Student: The target is methylated-DNA--[protein]-cysteine S-methyltransferase: MKKFREKVWALLTKIPAGKVTTYREIARKLGKPNSSRAVGNACNANPKAPRVPCHRVVKSSGEVGGYAMGVKNKIERLESEGIRIRHGKVVEFRGLIFRFK

The starting binder is a nanobody: QVQLVESGGGLVQAGGSLRLSCAASGSTSSINLMGWYRQAPGKQRELVAAIFRDGGTAYADSVKGRFTISRGNAKNTVYLQMNSLSVEDTAVYYCAALVYRRGSDADGGDFRVYWGQGTQVTVSS

Predicted complex (target, then binder):
């Protein structure tokens, strides 16, 4: 039986480059819709970043949000994947959301 | 505000052990996650180990089986027991604490990271 954080890390591997998802969407997919803070904890304890792409998880508002390695680093990783960030928000966020099945 | 003070670093021969401590003070009830990061000269800071509020842990692959993170009870102190040290473990080790905003079901991205000043670990061959 996988722990919650391991389930989070497994979902991170499914987010394609050039897309983002949200802490809330991961919580929803795991059947624990009130767990977005716990999702954030798991993302920030990701021992395999950036290969397991926790930088692709942003806030539901489209704001980039925090990153243990620094928000500047998170923005640089997203921009290297073709995602534009302006004023701390994903440009055209709604077209870039990846939702799990 | 949270303040973090690391201690326990030093010089050790390869194969040896060290135990790092990190004491948190200030608004410590708001800490959701504590961990250790390290930065070797010319390299990026990397996660070493983290401990969750529920006591669960995560480790970098390079330290699994050799390092153990643990938490002291009442003082929001975390420890990093480092065994079987090698030259590749030489780095400045930093304690970190993640603090989420209070009073709401905040998004998982609504946090700050607090860092200690760092403690040097040097492993000689």
């Amino acid at each position: 039986m996988k722990k919650f954080r391991e389930k989070v890390w497994a979902l991170l591997t499914k987010i394609p480059a050039g897309k983002v998802t949200t802490y809330r969407e991961i919580a929803r997919k795991l059947g624990k819709p009130n767990s977005s803070r716990a999702v954030g904890n798991a993302c920030n304890a990701n021992p395999k970043a950036p290969r397991v792409p926790c930088h692709r998880v942003v806030k539901s508002s489209g704001e980039v949000g925090g990153y243990a390695m620094g928000v500047k680093n998170k923005i640089e990783r997203l921009e290297s994947e073709g995602i534009r960030i302006r004023h701390g928000k994903v440009v055209e966020f709604r077209g870039l959301i990846f939702r799990f099945k | 505000q949270v303040q973090l003070v690391e201690s326990g670093g030093g010089l050790v021969q390869a194969g040896g052990s060290l135990r790092l401590s990190c004491a948190a003070s200030g608004s410590t009830s708001s800490i959701n996650l504590m961990g250790w990061y390290r930065q070797a000269p010319g390299k990026q800071r990397e996660l070493v180990a983290a401990i969750f509020r529920d006591g669960g842990t995560a480790y970098a692959d390079s330290v699994k089986g050799r390092f153990t993170i643990s938490r002291g009870n009442a003082k929001n102190t975390v420890y990093l027991q480092m065994n079987s040290l090698s030259v590749e473990d030489t780095a400045v080790y930093y304690c970190a604490a993640l603090v989420y905003r209070r009073g709401s079901d905040a998004d998982g991205g609504d946090f700050r990271v607090y860092w200690g000043q760092g403690t040097q670990v040097t492993v000689s061959s």

Where do they meet?

Tutor: The site centers on the target's helical residues R37, G40, N41, N44 and A45, along with R5, W9, Y23 and loop residues including P47, K59 and G66. Numbering is sequential along each chain, not an antibody scheme. Every structure and outcome here is computed, and none is measured.

Student: Binder L98 rests on target N44, and binder G108 grazes target Y23, S36, R37 and G40. What do L98D and G108F do?

Tutor: The variant comes out far behind in the prediction, with no reliable pose. Burying a charge or crowding the helix could be responsible.

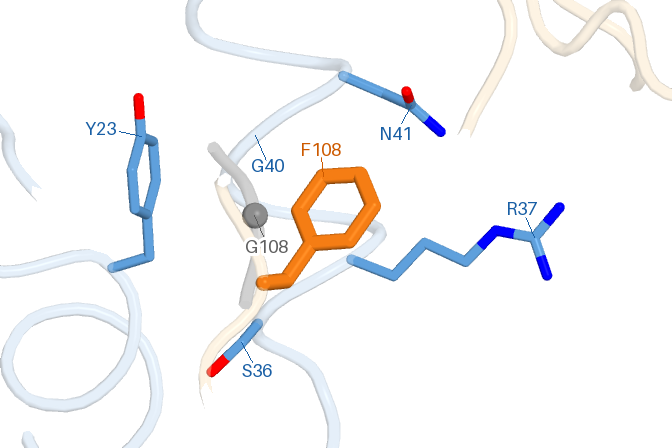
G108F is shown near target S36, R37 and G40, with the old residue gray, the new one orange and the target's residues blue. The close-ups each come from a single predicted structure, whose polar contacts are dashed; the text follows the consensus of the predictions, so the two can differ.

Student: Binder A50 lightly touches target A45. What about A50Y?

Tutor: Predicted affinity falls. The tyrosine packs against target N44 and A45 and hydrogen-bonds to the N44 backbone, but binder L33, Y37 and L47 lose contacts there. The ring probably displaces its neighbors.

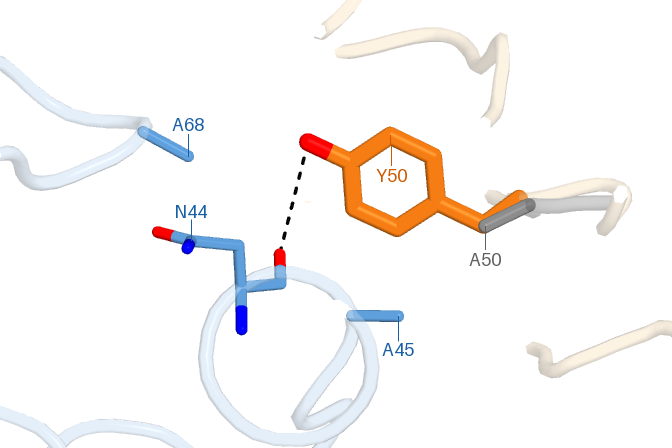
A50Y is shown with target N44, A45 and A68.

Student: And A58F with Y59M? The alanine lies against target W9, and the tyrosine brushes target P47.

Tutor: The calculation strongly disfavors the pair and cannot place the binder confidently. Phenylalanine may not fit against target W9, though either substitution could be responsible.

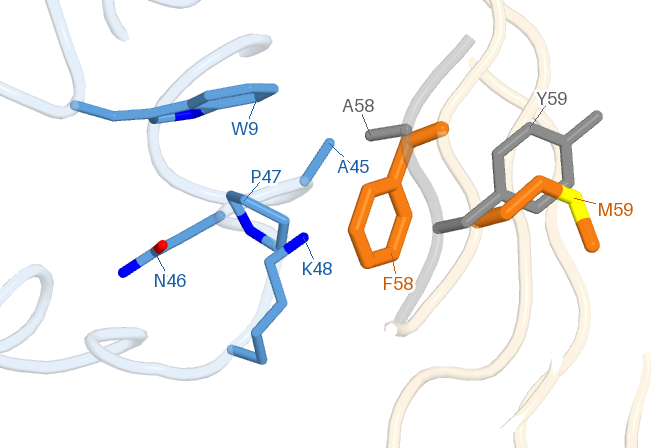
A58F and Y59M are shown with target W9 and P47.

Student: Binder D54 forms a salt bridge with target R5, which binder G56 just reaches. How do D54Q and G56W fare?

Tutor: They are predicted to bind worse. Tryptophan leans on target R5, but glutamine finds no lasting partner, and binder L33 leaves target A45. The new packing apparently cannot repay those losses.

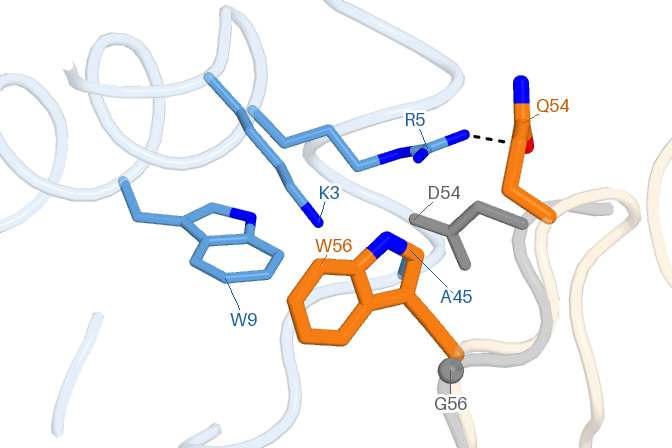
D54Q and G56W appear near target R5 and W9, with the old binder overlaid on the new pose.

Student: Suppose G108F, beside the target helix, comes with F111M, whose original ring contacts target N44, G66 and Y67?

Tutor: Predicted affinity falls sharply, and no dependable pose emerges. Both variants containing G108F do badly, which suggests crowding, but neither isolates it.

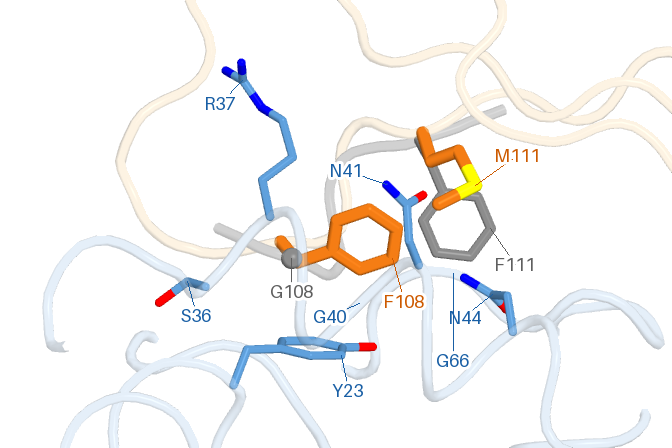
G108F and F111M are shown with target G40, N44 and G66.

Student: What about L98Q, G108N and V113I? The leucine meets target N44, the glycine skims the helix, and the valine grazes target Y67 and A68.

Tutor: This variant is less likely to bind, by the model. Its placement is uncertain, so contacts cannot explain why.

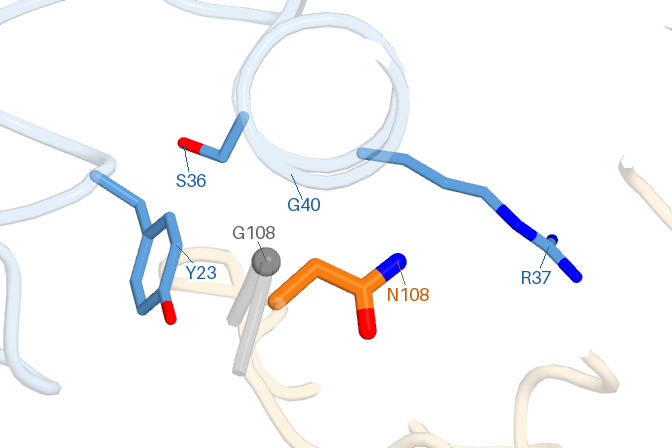
G108N is shown with target Y23, S36, R37 and G40.

Student: Binder F52 covers target R5, N41 and A45. What happens with F52L?

Tutor: Predicted affinity rises, and this becomes the parent sequence. Leucine keeps only target N41, but binder A50 now packs against target A45, binder R45 meets target M69, and the binder's T57 backbone hydrogen-bonds to target R5. The smaller side chain may let its neighbors settle, outweighing the loss of binder D54's salt bridge and Y37's hydrogen bond.

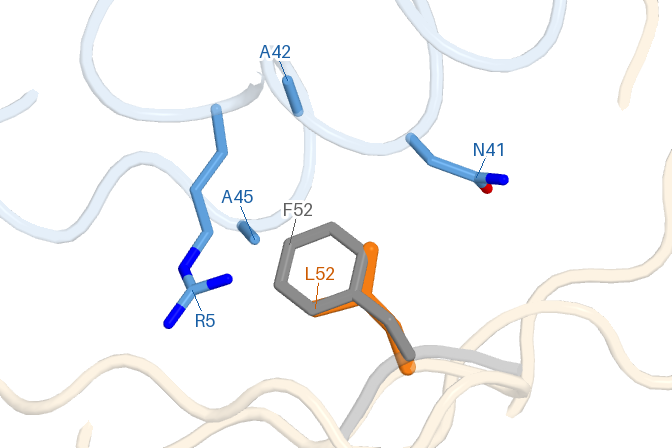
F52L is shown with target R5, N41 and A45.

Student: Binder L33 sits on target N44 and A45, binder Y59 near target P47, and binder F111 on target N44, G66 and Y67. What of L33W, Y59T and F111V?

Tutor: The variant is predicted to bind far worse and has no trustworthy pose. Adding bulk on one side of target N44 while removing it on another may spoil the fit.

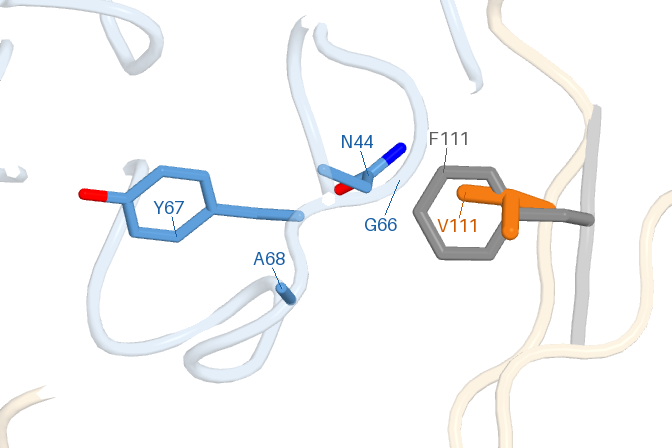
F111V is shown with target N44, G66 and Y67.

Student: And L98I with G109N? The leucine contacts target N44, and the glycine shares a backbone hydrogen bond with target G66.

Tutor: The pair is disfavored by the calculation. Isoleucine retains target N44, and asparagine hydrogen-bonds to target Y23 and the G66 backbone. Polar contacts form elsewhere too, but binder Y100 loses target G40. That loss may matter, though the contacts give no clear explanation.

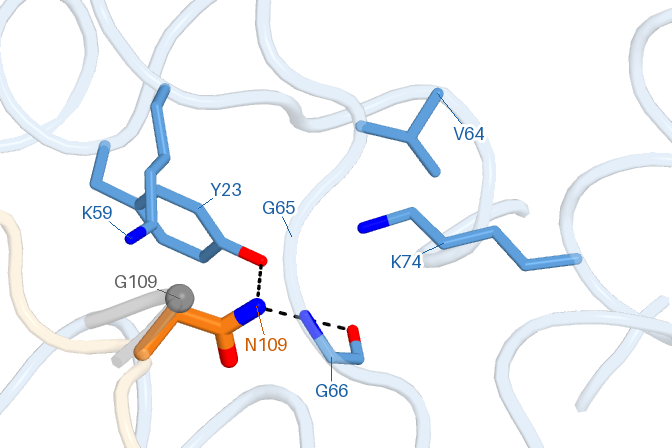
G109N is shown with target Y23, K59 and G66.

Student: Binder N32 brushes target N41, binder A106 brushes target S36, and binder R112 has no stable partner. What do N32D, A106D and R112Q do?

Tutor: They come out ahead in the prediction, and all join the parent sequence. Binder D32 forms a salt bridge with target R37 and packs against and hydrogen-bonds to target N41. The other two gain no contacts, so D32 is the plausible contributor, although all three make the binder more negative, which may suit this basic site.

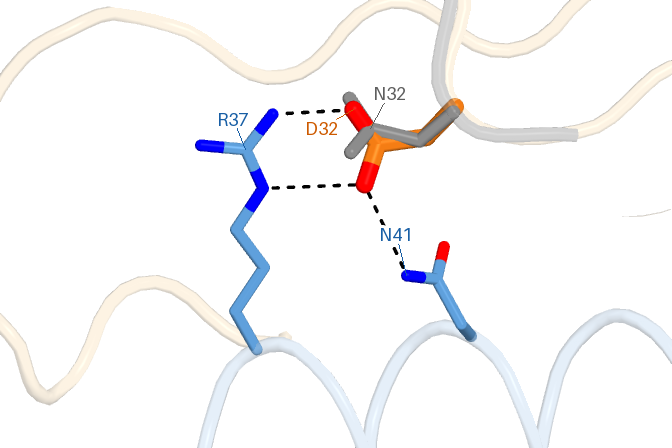
N32D is shown with target R37 and N41.

Student: What about L52T and Y100F? The leucine touches target N41, while the tyrosine lies on target R37 and G40 and hydrogen-bonds to the N41 backbone.

Tutor: Binding is less likely, by the model. Phenylalanine still packs there but lacks the hydrogen bond, threonine makes no lasting contact, and binder D32 loses target N41. A looser grip around that asparagine is the likely cost.

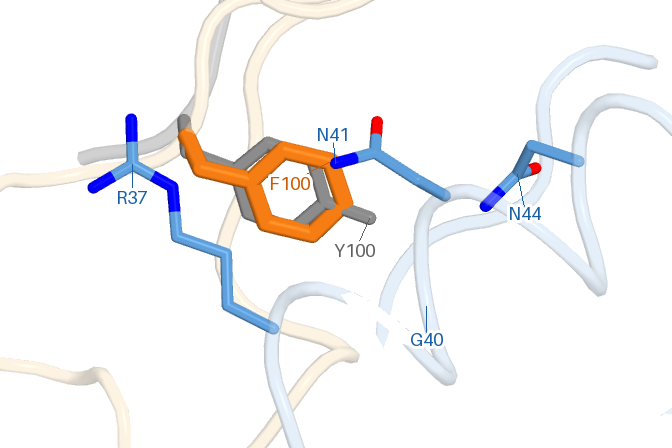
Y100F is shown with target R37, G40 and N41.

Student: Binder S104 has no persistent target contact in this parent sequence. Does S104G matter?

Tutor: Predicted affinity is about the same, so serine stays. Glycine finds no partner either, which probably explains the indifference.

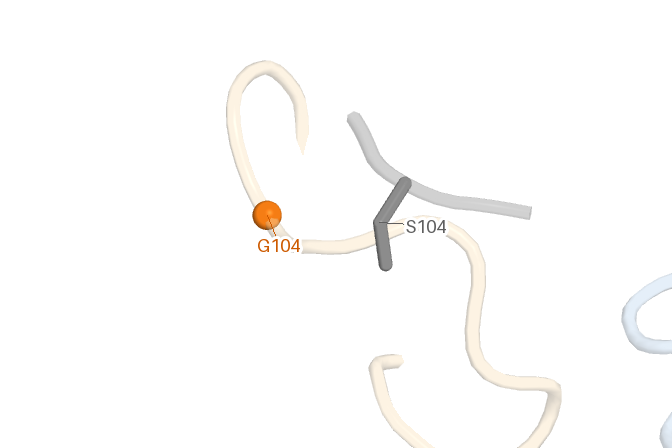
S104G is shown with the old binder overlaid on the new pose and no target residue close enough to draw.

Student: And L33A, R102D and Q112R? Of the old residues, only the leucine holds the target, at N44 and A45.

Tutor: That variant comes out behind in the prediction. Alanine merely grazes target N41, and the other two remain unengaged. Lost packing is a reasonable guess, though charge placement could also contribute.

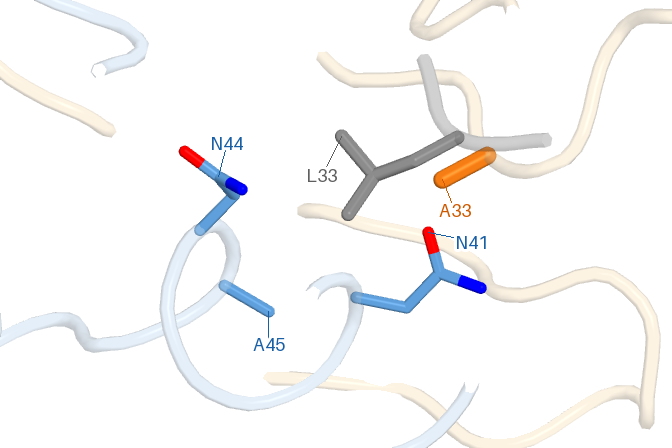
L33A is shown with target N41, N44 and A45.

Student: Binder D105 only skims target R37. What does D105N change?

Tutor: The prediction hardly moves, and aspartate is retained. Asparagine skims the same residue, so the charge seems to matter little in this pose.

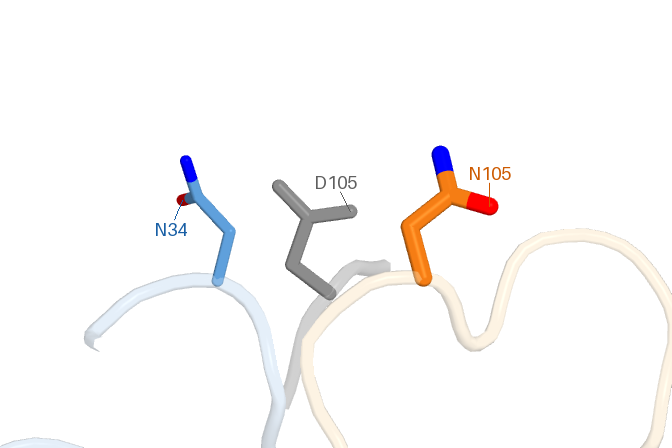
D105N is shown with target N34.

Student: How about L33H with Y59I, where leucine rests on target N44 and A45 and tyrosine grazes target P47?

Tutor: Predicted affinity falls. Isoleucine still grazes target P47. Histidine packs against target N41 and N44 and hydrogen-bonds to N41, while binder D32 loses its hold there. The two may compete for one partner.

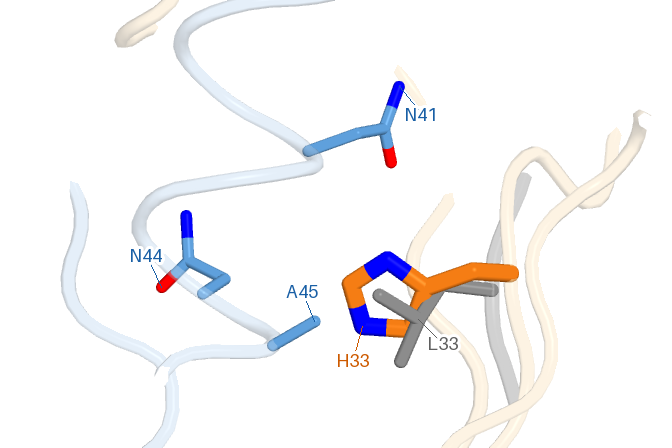
L33H is shown with target N41, N44 and A45.

Student: And L33V with G109Y, replacing that same leucine and the glycine bonded to the target's G66 backbone?

Tutor: The calculation favors this variant, which becomes the parent sequence. Valine packs against target N41. Tyrosine spreads over target Y23, S36, R37 and G40 and hydrogen-bonds to N44, while binder D105 gains target K59 and S60. The ring plausibly fills space over the helix, but its effect cannot be separated from valine's.

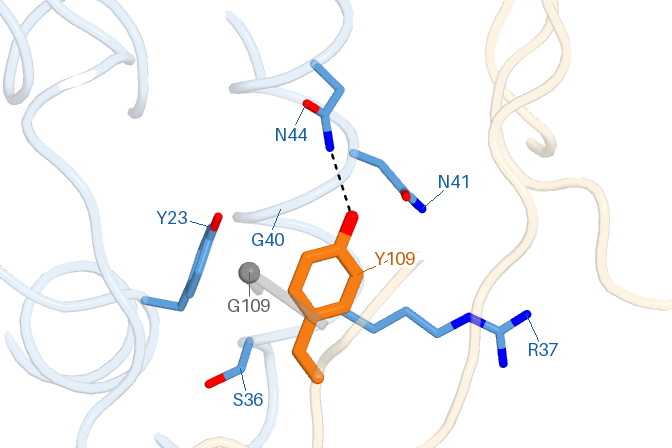
G109Y appears with target Y23, R37, G40 and N44, with the old binder overlaid on the new pose.

Student: Binder T57 hydrogen-bonds through its backbone to target R5. What about T57Q?

Tutor: It comes out roughly level in the prediction, so threonine stays. Glutamine keeps the bond, which presumably depends little on the side chain.

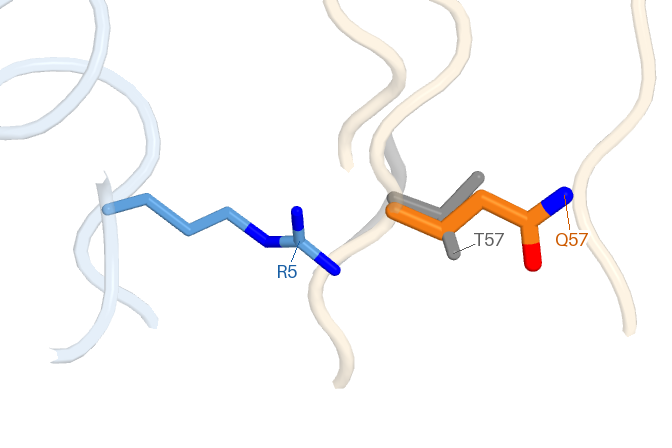
T57Q is shown with target R5.

Student: Which design is best overall?

Tutor: The one carrying N32D, L33V, F52L, A106D, G109Y and R112Q. It is predicted to bind far better than the start, with a confidently modelled interface. Its sequence is: QVQLVESGGGLVQAGGSLRLSCAASGSTSSIDVMGWYRQAPGKQRELVAAILRDGGTAYADSVKGRFTISRGNAKNTVYLQMNSLSVEDTAVYYCAALVYRRGSDDDGYDFQVYWGQGTQVTVSS

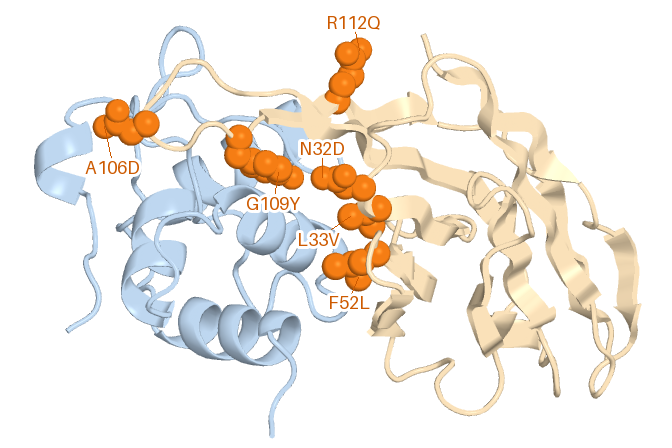
The final complex is shown with the target pale blue, the binder pale orange and side chains that differ from the start as orange spheres.

Student: So what does this target want from a binder?

Tutor: The predictions favor close cover of the target helix from R37 to A45. That means medium aliphatic side chains at binder positions 33, 52 and 98, tyrosines at 100 and 109, and phenylalanine at 111. They also favor acidic partners for basic residues: binder D32 pairs with target R37, and binder D110 with target K59, while binder D105 and D107 hydrogen-bond to the adjoining target loop.

They disfavor tyrosine at binder position 50, and variants that enlarge A58 or G108, put polar residues at 52 or 98, or shrink 33 to alanine. Most of those substitutions come in combinations, so the individual lessons are tentative. Throughout, a new contact has to be weighed against what its neighbors lose, especially around target N41 and N44.